# Mutating a minibinder against an adhesin biosynthesis regulator

The target is an adhesin biosynthesis transcription regulatory family protein from Enterobacterales, possibly a single domain of it.

Target sequence: MPEEKFWLLAEISPIRSEKVLYALRDYLVLGYERKEVCARYDVSSSYFSIALGRISHVNRVVYSLAPYYADPGNDFFDRPY

Starting binder sequence: SKAEQEALDDELEVLIKEFYDLYPNHTVKETKNLDGPGVKKFARKLKVYAKLSDEFLDAGEEGKSAKELVKLAKRLIKKVKKTIAQ

A model of the two together, with the target as the first chain:
């Protein structure tokens, strides 16, 4: 995925660990392998998997929001004056 | 053993996927026709899921073992399924 997209997803997620965020970024943006990123940032495979699951869920929620931005005239934040 | 540890890691991966696949707000289409009581139930499901998902993430960050995380994941999935059934 594009780097900007990753950091937007990370911003709205509850993930606070810098180590796991860098591991997720290298995995999802740069395409490094799971074992390599976990070793590089000293993140357990278990914690990486839980955090990846959370980012995947956040991405799925954002995907579900897309139709509302494709039709911006039908939202409270786009209401007529 | 290494074989037992790999089996726990594999089981944990399956449980993580199952937990996140149970999210009650999977698509907006599933919610658009809810009445007032249905909206309240859906909001409660979202609140419960968010709390359990945060607990799962915190346990991983704390460095819980694969065995502990498998046990936790099973409990969390059970709680989510109960909430969905209501």
């Amino acid at each position: 995925m594009p780097e900007e997209k990753f950091w937007l997803l990370a911003e709205i997620s509850p993930i606070r660990s810098e180590k796991v965020l860098y591991a997720l970024r290298d995995y999802l943006v740069l395409g490094y392998e799971r074992k390599e990123v976990c070793a590089r940032y000293d993140v357990s495979s278990s914690y990486f998997s839980i955090a990846l699951g959370r980012i995947s869920h956040v991405n799925r929620v954002v995907y579900s929001l897309a139709p509302y931005y494709a039709d911006p005239g039908n939202d409270f934040f786009d209401r007529p004056y | 053993s290494k074989a037992e540890q790999e089996a726990l890691d594999d089981e944990l991966e399956v449980l993580i996927k199952e937990f996140y696949d149970l999210y009650p707000n999977h698509t907006v289409k599933e919610t658009k026709n809810l009445d007032g009581p249905g909206v309240k139930k859906f909001a409660r499901k979202l609140k419960v899921y968010a709390k359990l998902s945060d607990e799962f993430l915190d346990a991983g960050e704390e460095g819980k073992s694969a065995k502990e995380l498998v046990k936790l994941a099973k409990r969390l999935i059970k709680k989510v399924k109960k909430t969905i059934a209501q």

Every structure and verdict here reflects how a prediction model sees the interface, and none comes from a laboratory measurement.

## S53D

Ser53, on the binder's second helix, forms a hydrogen bond with the target's Arg54. True or false: relative to the starting sequence, S53D is predicted to favor binding?

Prediction: False; modelled binding is about the same, and the parent sequence keeps its serine. Asp53 rests against Arg54 and forms a salt bridge with it. Meanwhile, binder Tyr20 loses its hydrogen bond to the backbone of target Ile50, and binder Leu57 loses contact with target Ile15 and Ala51. The gain and the losses may cancel.

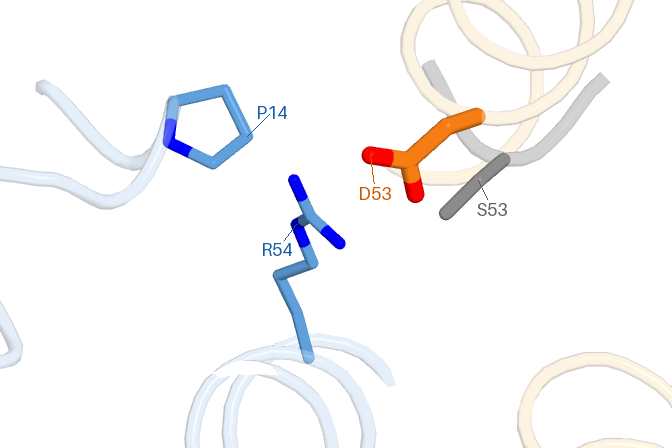
S53D near target Pro14 and Arg54, with the old side chain in gray, the new one in orange and target residues in blue. In every panel, a dashed line is a polar contact in that particular model; some don't hold up in repeat predictions, and the text doesn't count them.

## Y23Q

Tyr23 sits in a binder loop and leans on the target's His57. Does Y23Q reduce the expected affinity?

Prediction: Yes, computed affinity falls, so tyrosine stays. Gln23 hydrogen-bonds to His57 and touches target Arg60, but the backbone hydrogen bond between binder Tyr20 and Arg60 disappears. A new polar contact may be poor compensation for giving up a broad nonpolar surface.

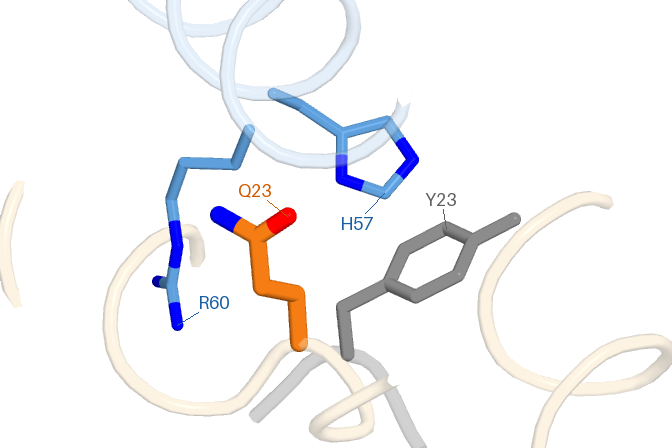
Y23Q beside target His57 and Arg60.

## H26V

His26, another binder loop residue, has no lasting contact with the target. Is the H26V candidate predicted to bind worse than the parent sequence?

Prediction: No, it comes out roughly equivalent and is not carried forward. Valine makes no steady contact either, which probably explains why the swap matters so little.

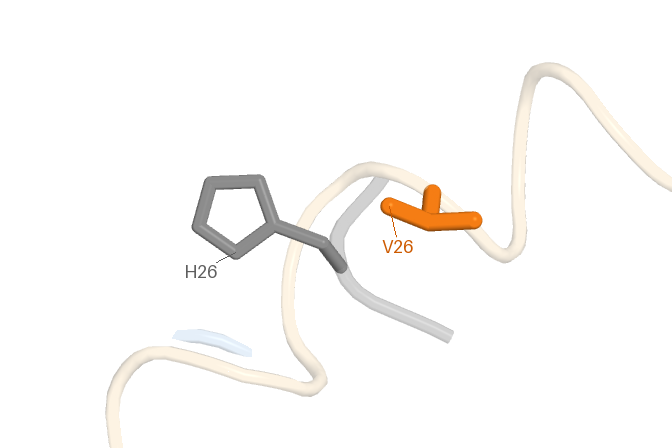
H26V, with the old binder laid onto the new pose and no target residue near enough to draw.

## L69R

Leu69, on the binder's third helix, lies against the target's Ile50. What verdict would you give L69R?

Prediction: Strongly unfavorable; expected binding drops sharply, and leucine stays. The model cannot place this candidate reliably on the target. A likely reason is that arginine brings a charge into a hydrophobic contact, where shedding its surrounding water is costly.

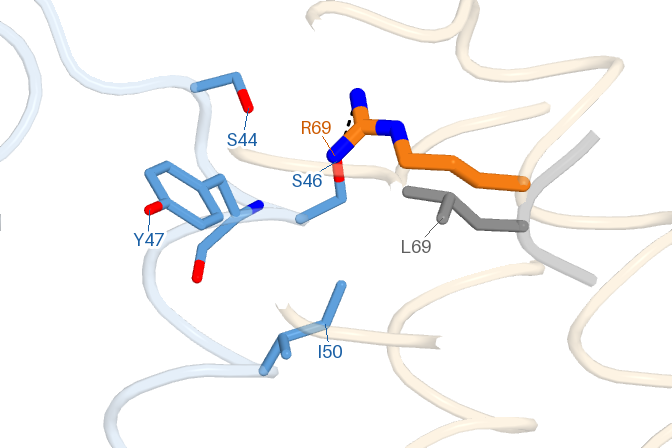
L69R with target Ser44, Ser46, Tyr47 and Ile50.

## E13A

Glu13, on the binder's first helix, makes a salt bridge with target Arg34 and a hydrogen bond with target Ser49. Should E13A be carried forward?

Prediction: Yes; it boosts modelled binding, and this candidate becomes the parent sequence. Ala13 holds no steady contact with the target. Binder Val28 gains a contact with target Pro67, while binder Tyr20 loses its hydrogen bond to the target's Ile50 backbone and binder Leu57 parts from target Ala51.

These contacts do not readily explain the gain. Perhaps alanine stabilizes the helix, and the glutamate's polar bonds add little over what water offers.

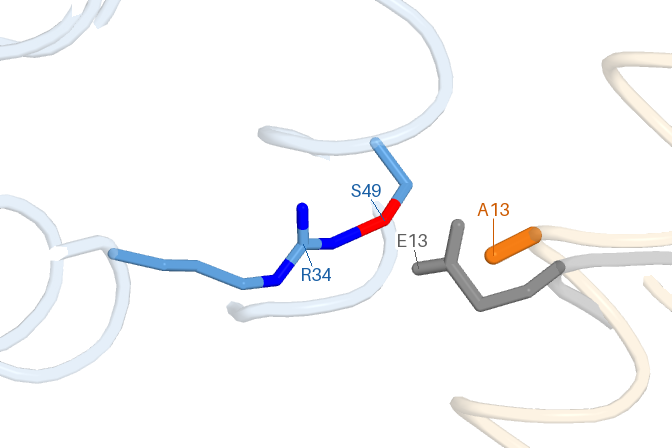
E13A near target Arg34 and Ser49.

## T31Y

Thr31, in a binder loop, only grazes the target's Tyr68. True or false: relative to the parent sequence, T31Y is expected to favor binding?

Prediction: False; computed binding is essentially unchanged, and threonine stays. The larger ring finds no steady partner on the target. Binder Tyr23 loses a contact with target Val61, and binder Val28 separates from target Pro67 and Tyr68, which suggests that these loop contacts contribute little.

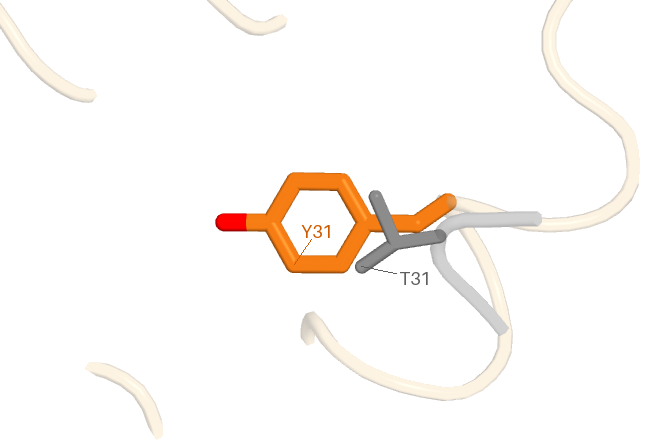
T31Y, with the old binder superimposed on the new pose and no target residue within drawing range.

## G60N

Gly60, on the binder's second helix, makes only faint contact with target Tyr47 and Ile50. Does G60N lower the predicted affinity?

Prediction: Yes, modelled affinity falls steeply, and glycine is retained. No dependable arrangement of the complex emerges. Having no side chain, glycine may let the helix approach the target more closely than asparagine allows.

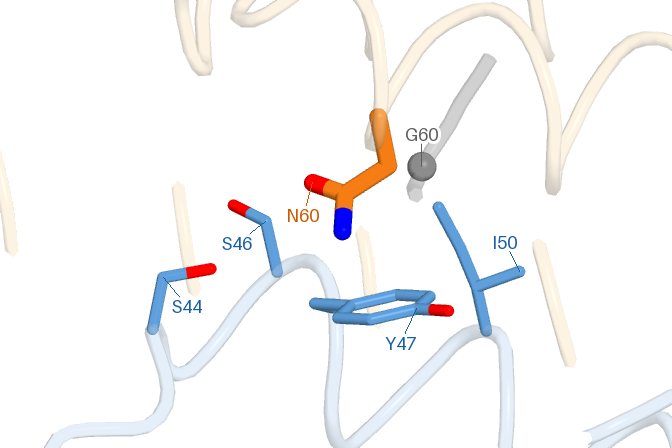
G60N with target Ser44, Ser46, Tyr47 and Ile50.

## Y20Q

Tyr20, on the binder's first helix, lies across target Gly53, Arg54 and His57. Would you expect the Y20Q candidate to bind worse than the parent sequence?

Prediction: Yes, it is computed to be worse, and it is set aside. Gln20 touches Gly53 and hydrogen-bonds to its backbone, and it also has a backbone hydrogen bond with target Arg60. The packing against Arg54 and His57 is gone, however. A flat ring probably covers the opening beside the target's glycine better than a slender amide does.

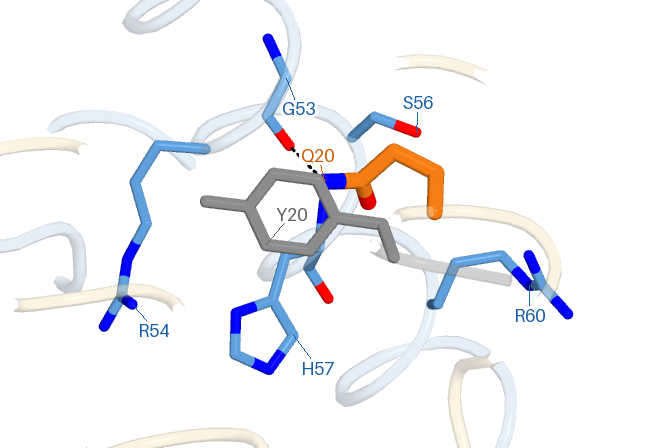
Y20Q among target Gly53, Arg54, Ser56, His57 and Arg60.

## F56W

Phe56, on the binder's second helix, presses against target Ile50. How would you judge F56W?

Prediction: Highly unfavorable; predicted binding is far weaker, so phenylalanine remains. The model gives no trustworthy placement for this candidate. Tryptophan is also aromatic, but its double ring may be too large for the space around Ile50.

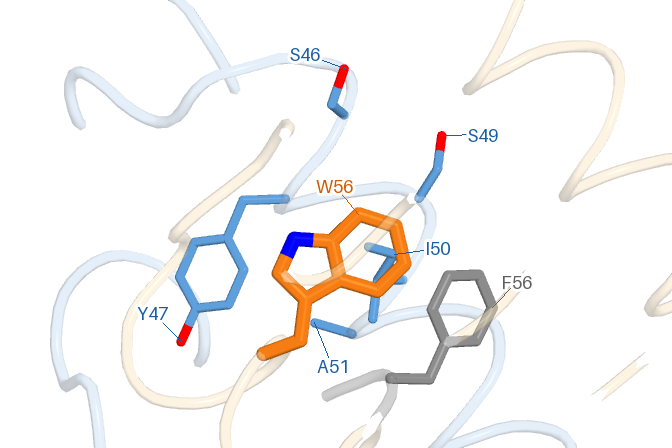
F56W laid onto the earlier design's pose, with target Ser46, Tyr47, Ser49, Ile50 and Ala51.

## E6Q

Glu6, early in the binder's first helix, just brushes target Lys35. Should E6Q join the parent sequence?

Prediction: No; it undermines computed binding. Gln6 has no persistent target contact, and binder Val28 loses touch with target Pro67. Opposite charges attract even without close contact, so neutralizing the glutamate may remove a useful pull toward Lys35.

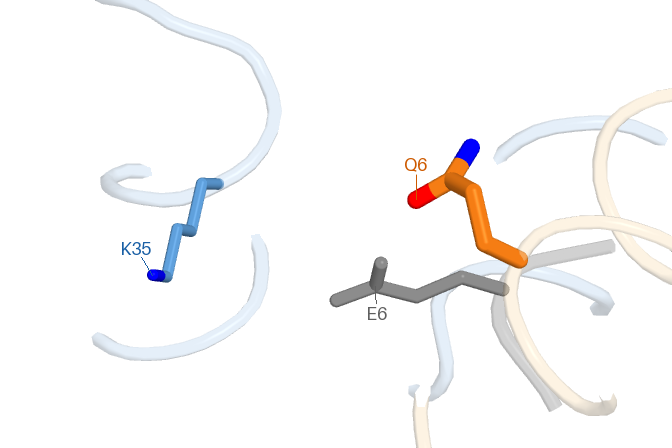
E6Q near target Lys35.

## D9T

Asp9, on the binder's first helix, hydrogen-bonds to target Ser46. True or false: D9T would improve the modelled binding?

Prediction: False; it is predicted to weaken binding, and aspartate stays. Thr9 lacks that hydrogen bond and only skims target Ser45 and Ser49. Binder Tyr23 and Val28 also lose their contacts with target Val61 and Pro67, respectively. Threonine's hydroxyl may not reach as far as the carboxylate does.

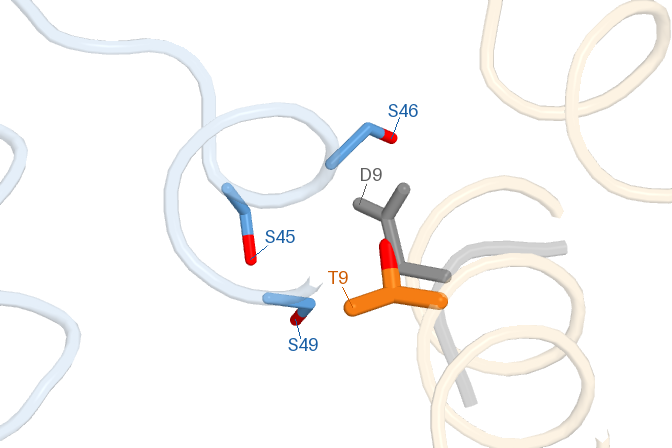
D9T beside target Ser45, Ser46 and Ser49.

## G60F

Return to binder Gly60 and its light contact with target Tyr47 and Ile50. Does G60F, which supplies an aromatic ring, reduce the expected affinity?

Prediction: Yes, predicted affinity decreases greatly, and glycine is kept. Here too the model cannot settle on a reliable complex. With a polar and a hydrophobic replacement both faring so poorly, lack of room is the likeliest explanation.

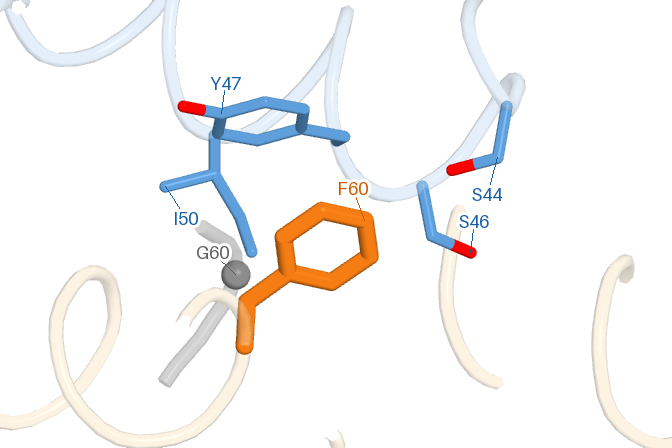
G60F with target Ser44, Ser46, Tyr47 and Ile50.

## I16V

Ile16, on the binder's first helix, sits against target Ser49 and Ile50. Is the I16V candidate a worse binder than the parent sequence in the model?

Prediction: No, it is predicted to bind better and becomes the parent sequence, now carrying E13A/I16V. Val16 keeps the same partners, and binder Leu12 now reaches Ile50 too. Binder Tyr23 lets go of target Val61, as binder Val28 does of target Pro67. Trimming the side chain by a carbon may let the helix fit more snugly.

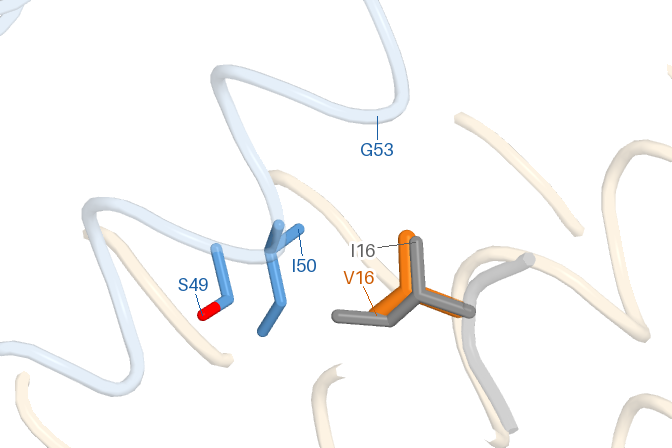
I16V near target Ser49, Ile50 and Gly53.

## L12R

Leu12, on the binder's first helix, now contacts target Ser46 and Ile50. What is your verdict on L12R?

Prediction: Very unfavorable; computed binding drops a long way, and the mutation is rejected. The candidate's position on the target is too uncertain to read contacts from. As at binder position 69, a long, charged side chain probably disrupts the nonpolar cluster around Ile50.

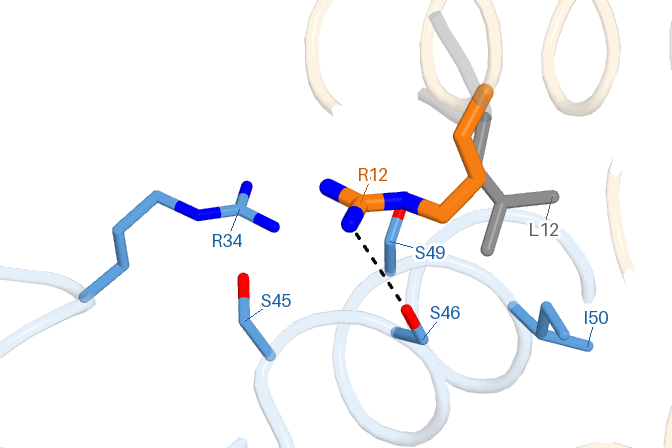
L12R with target Arg34, Ser45, Ser46, Ser49 and Ile50.

## Y23I

The binder's loop residue Tyr23 still rests on target His57. Should Y23I be adopted?

Prediction: Yes; expected binding strengthens, and the parent sequence becomes E13A/I16V/Y23I. Ile23 stays against His57 and adds a backbone hydrogen bond with target Arg60. Binder Asp21 loses its salt bridge to Arg60, and binder Ser53 loses a hydrogen bond to target Arg54. Given how glutamine fares here, a compact nonpolar side chain may suit His57 while letting the loop backbone approach Arg60.

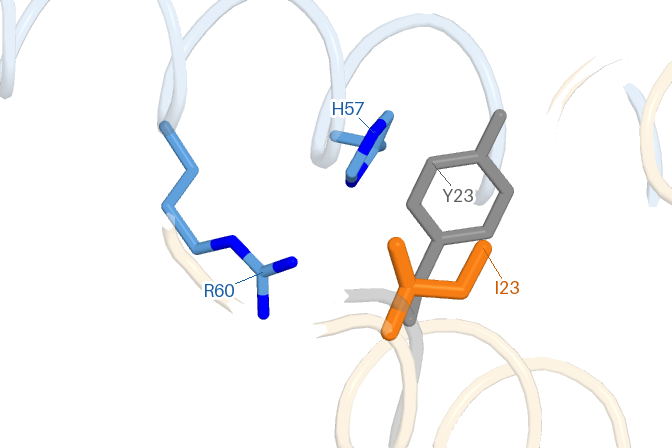
Y23I beside target His57 and Arg60.

## L12V

Consider binder Leu12 again, lying against target Ser46 and Ile50. True or false: L12V would favor binding in the model?

Prediction: True; predicted binding improves, and L12V joins the parent sequence. Val12 touches the same residues, so the contacts alone do not explain the gain. The shorter side chain may ease crowding while staying hydrophobic, whereas arginine does neither.

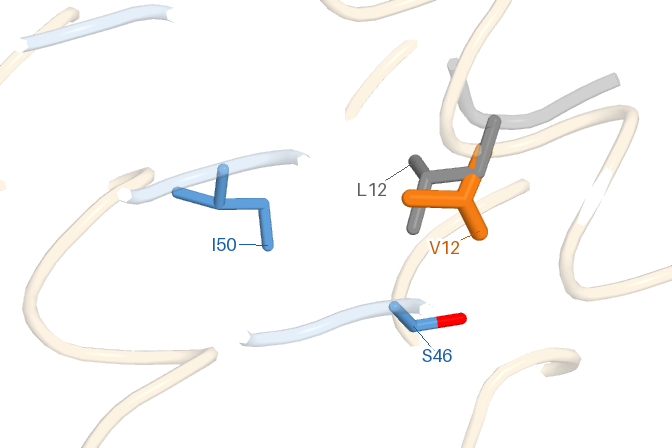
L12V beside target Ser46 and Ile50.

## What this target asks of a binder

The best candidate overall is L12V/E13A/I16V/Y23I. It is predicted to bind far better than the starting sequence, and its interface is modelled with confidence.

Final binder sequence: SKAEQEALDDEVAVLVKEFYDLIPNHTVKETKNLDGPGVKKFARKLKVYAKLSDEFLDAGEEGKSAKELVKLAKRLIKKVKKTIAQ

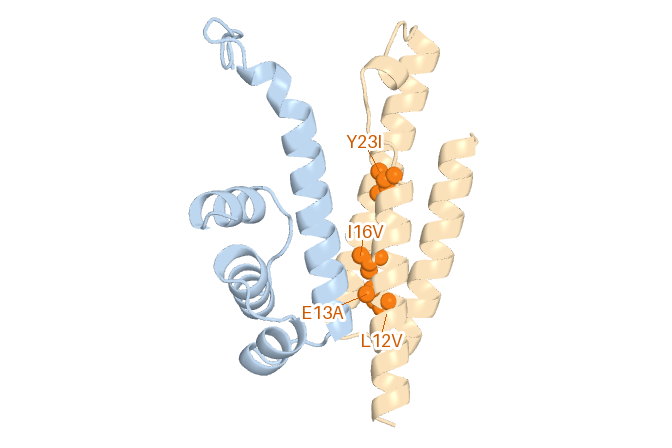
The whole final complex, with the target in pale blue, the binder in pale orange and the side chains changed by L12V/E13A/I16V/Y23I as orange spheres.

The predictions favor a closely fitted hydrophobic cluster around the target's Ile50, built from binder Val12, Val16, Phe56, Leu57 and Leu69, with Leu57 also covering target Pro14 and Ile15. Size appears to matter: of the residues tried, valine is preferred at binder positions 12 and 16, phenylalanine at 56 and glycine at 60.

Around the target's His57 and Arg60, they favor an aromatic ring at binder position 20 and a compact nonpolar residue at 23. Acidic binder residues complete the interface: Asp9 hydrogen-bonds to target Ser46, Asp54 pairs with target Arg54, and Glu61 lies against target Tyr47, although Asp54 and Glu61 are untested by mutation. Glutamate is preferred to glutamine at binder position 6, yet alanine beats it at 13, so a salt bridge alone is not reason enough to keep a residue.

The predictions argue against placing arginine in the hydrophobic cluster, adding bulk at binder position 56 or 60, putting threonine at 9, or trading the packing at 20 or 23 for glutamine's hydrogen bonds.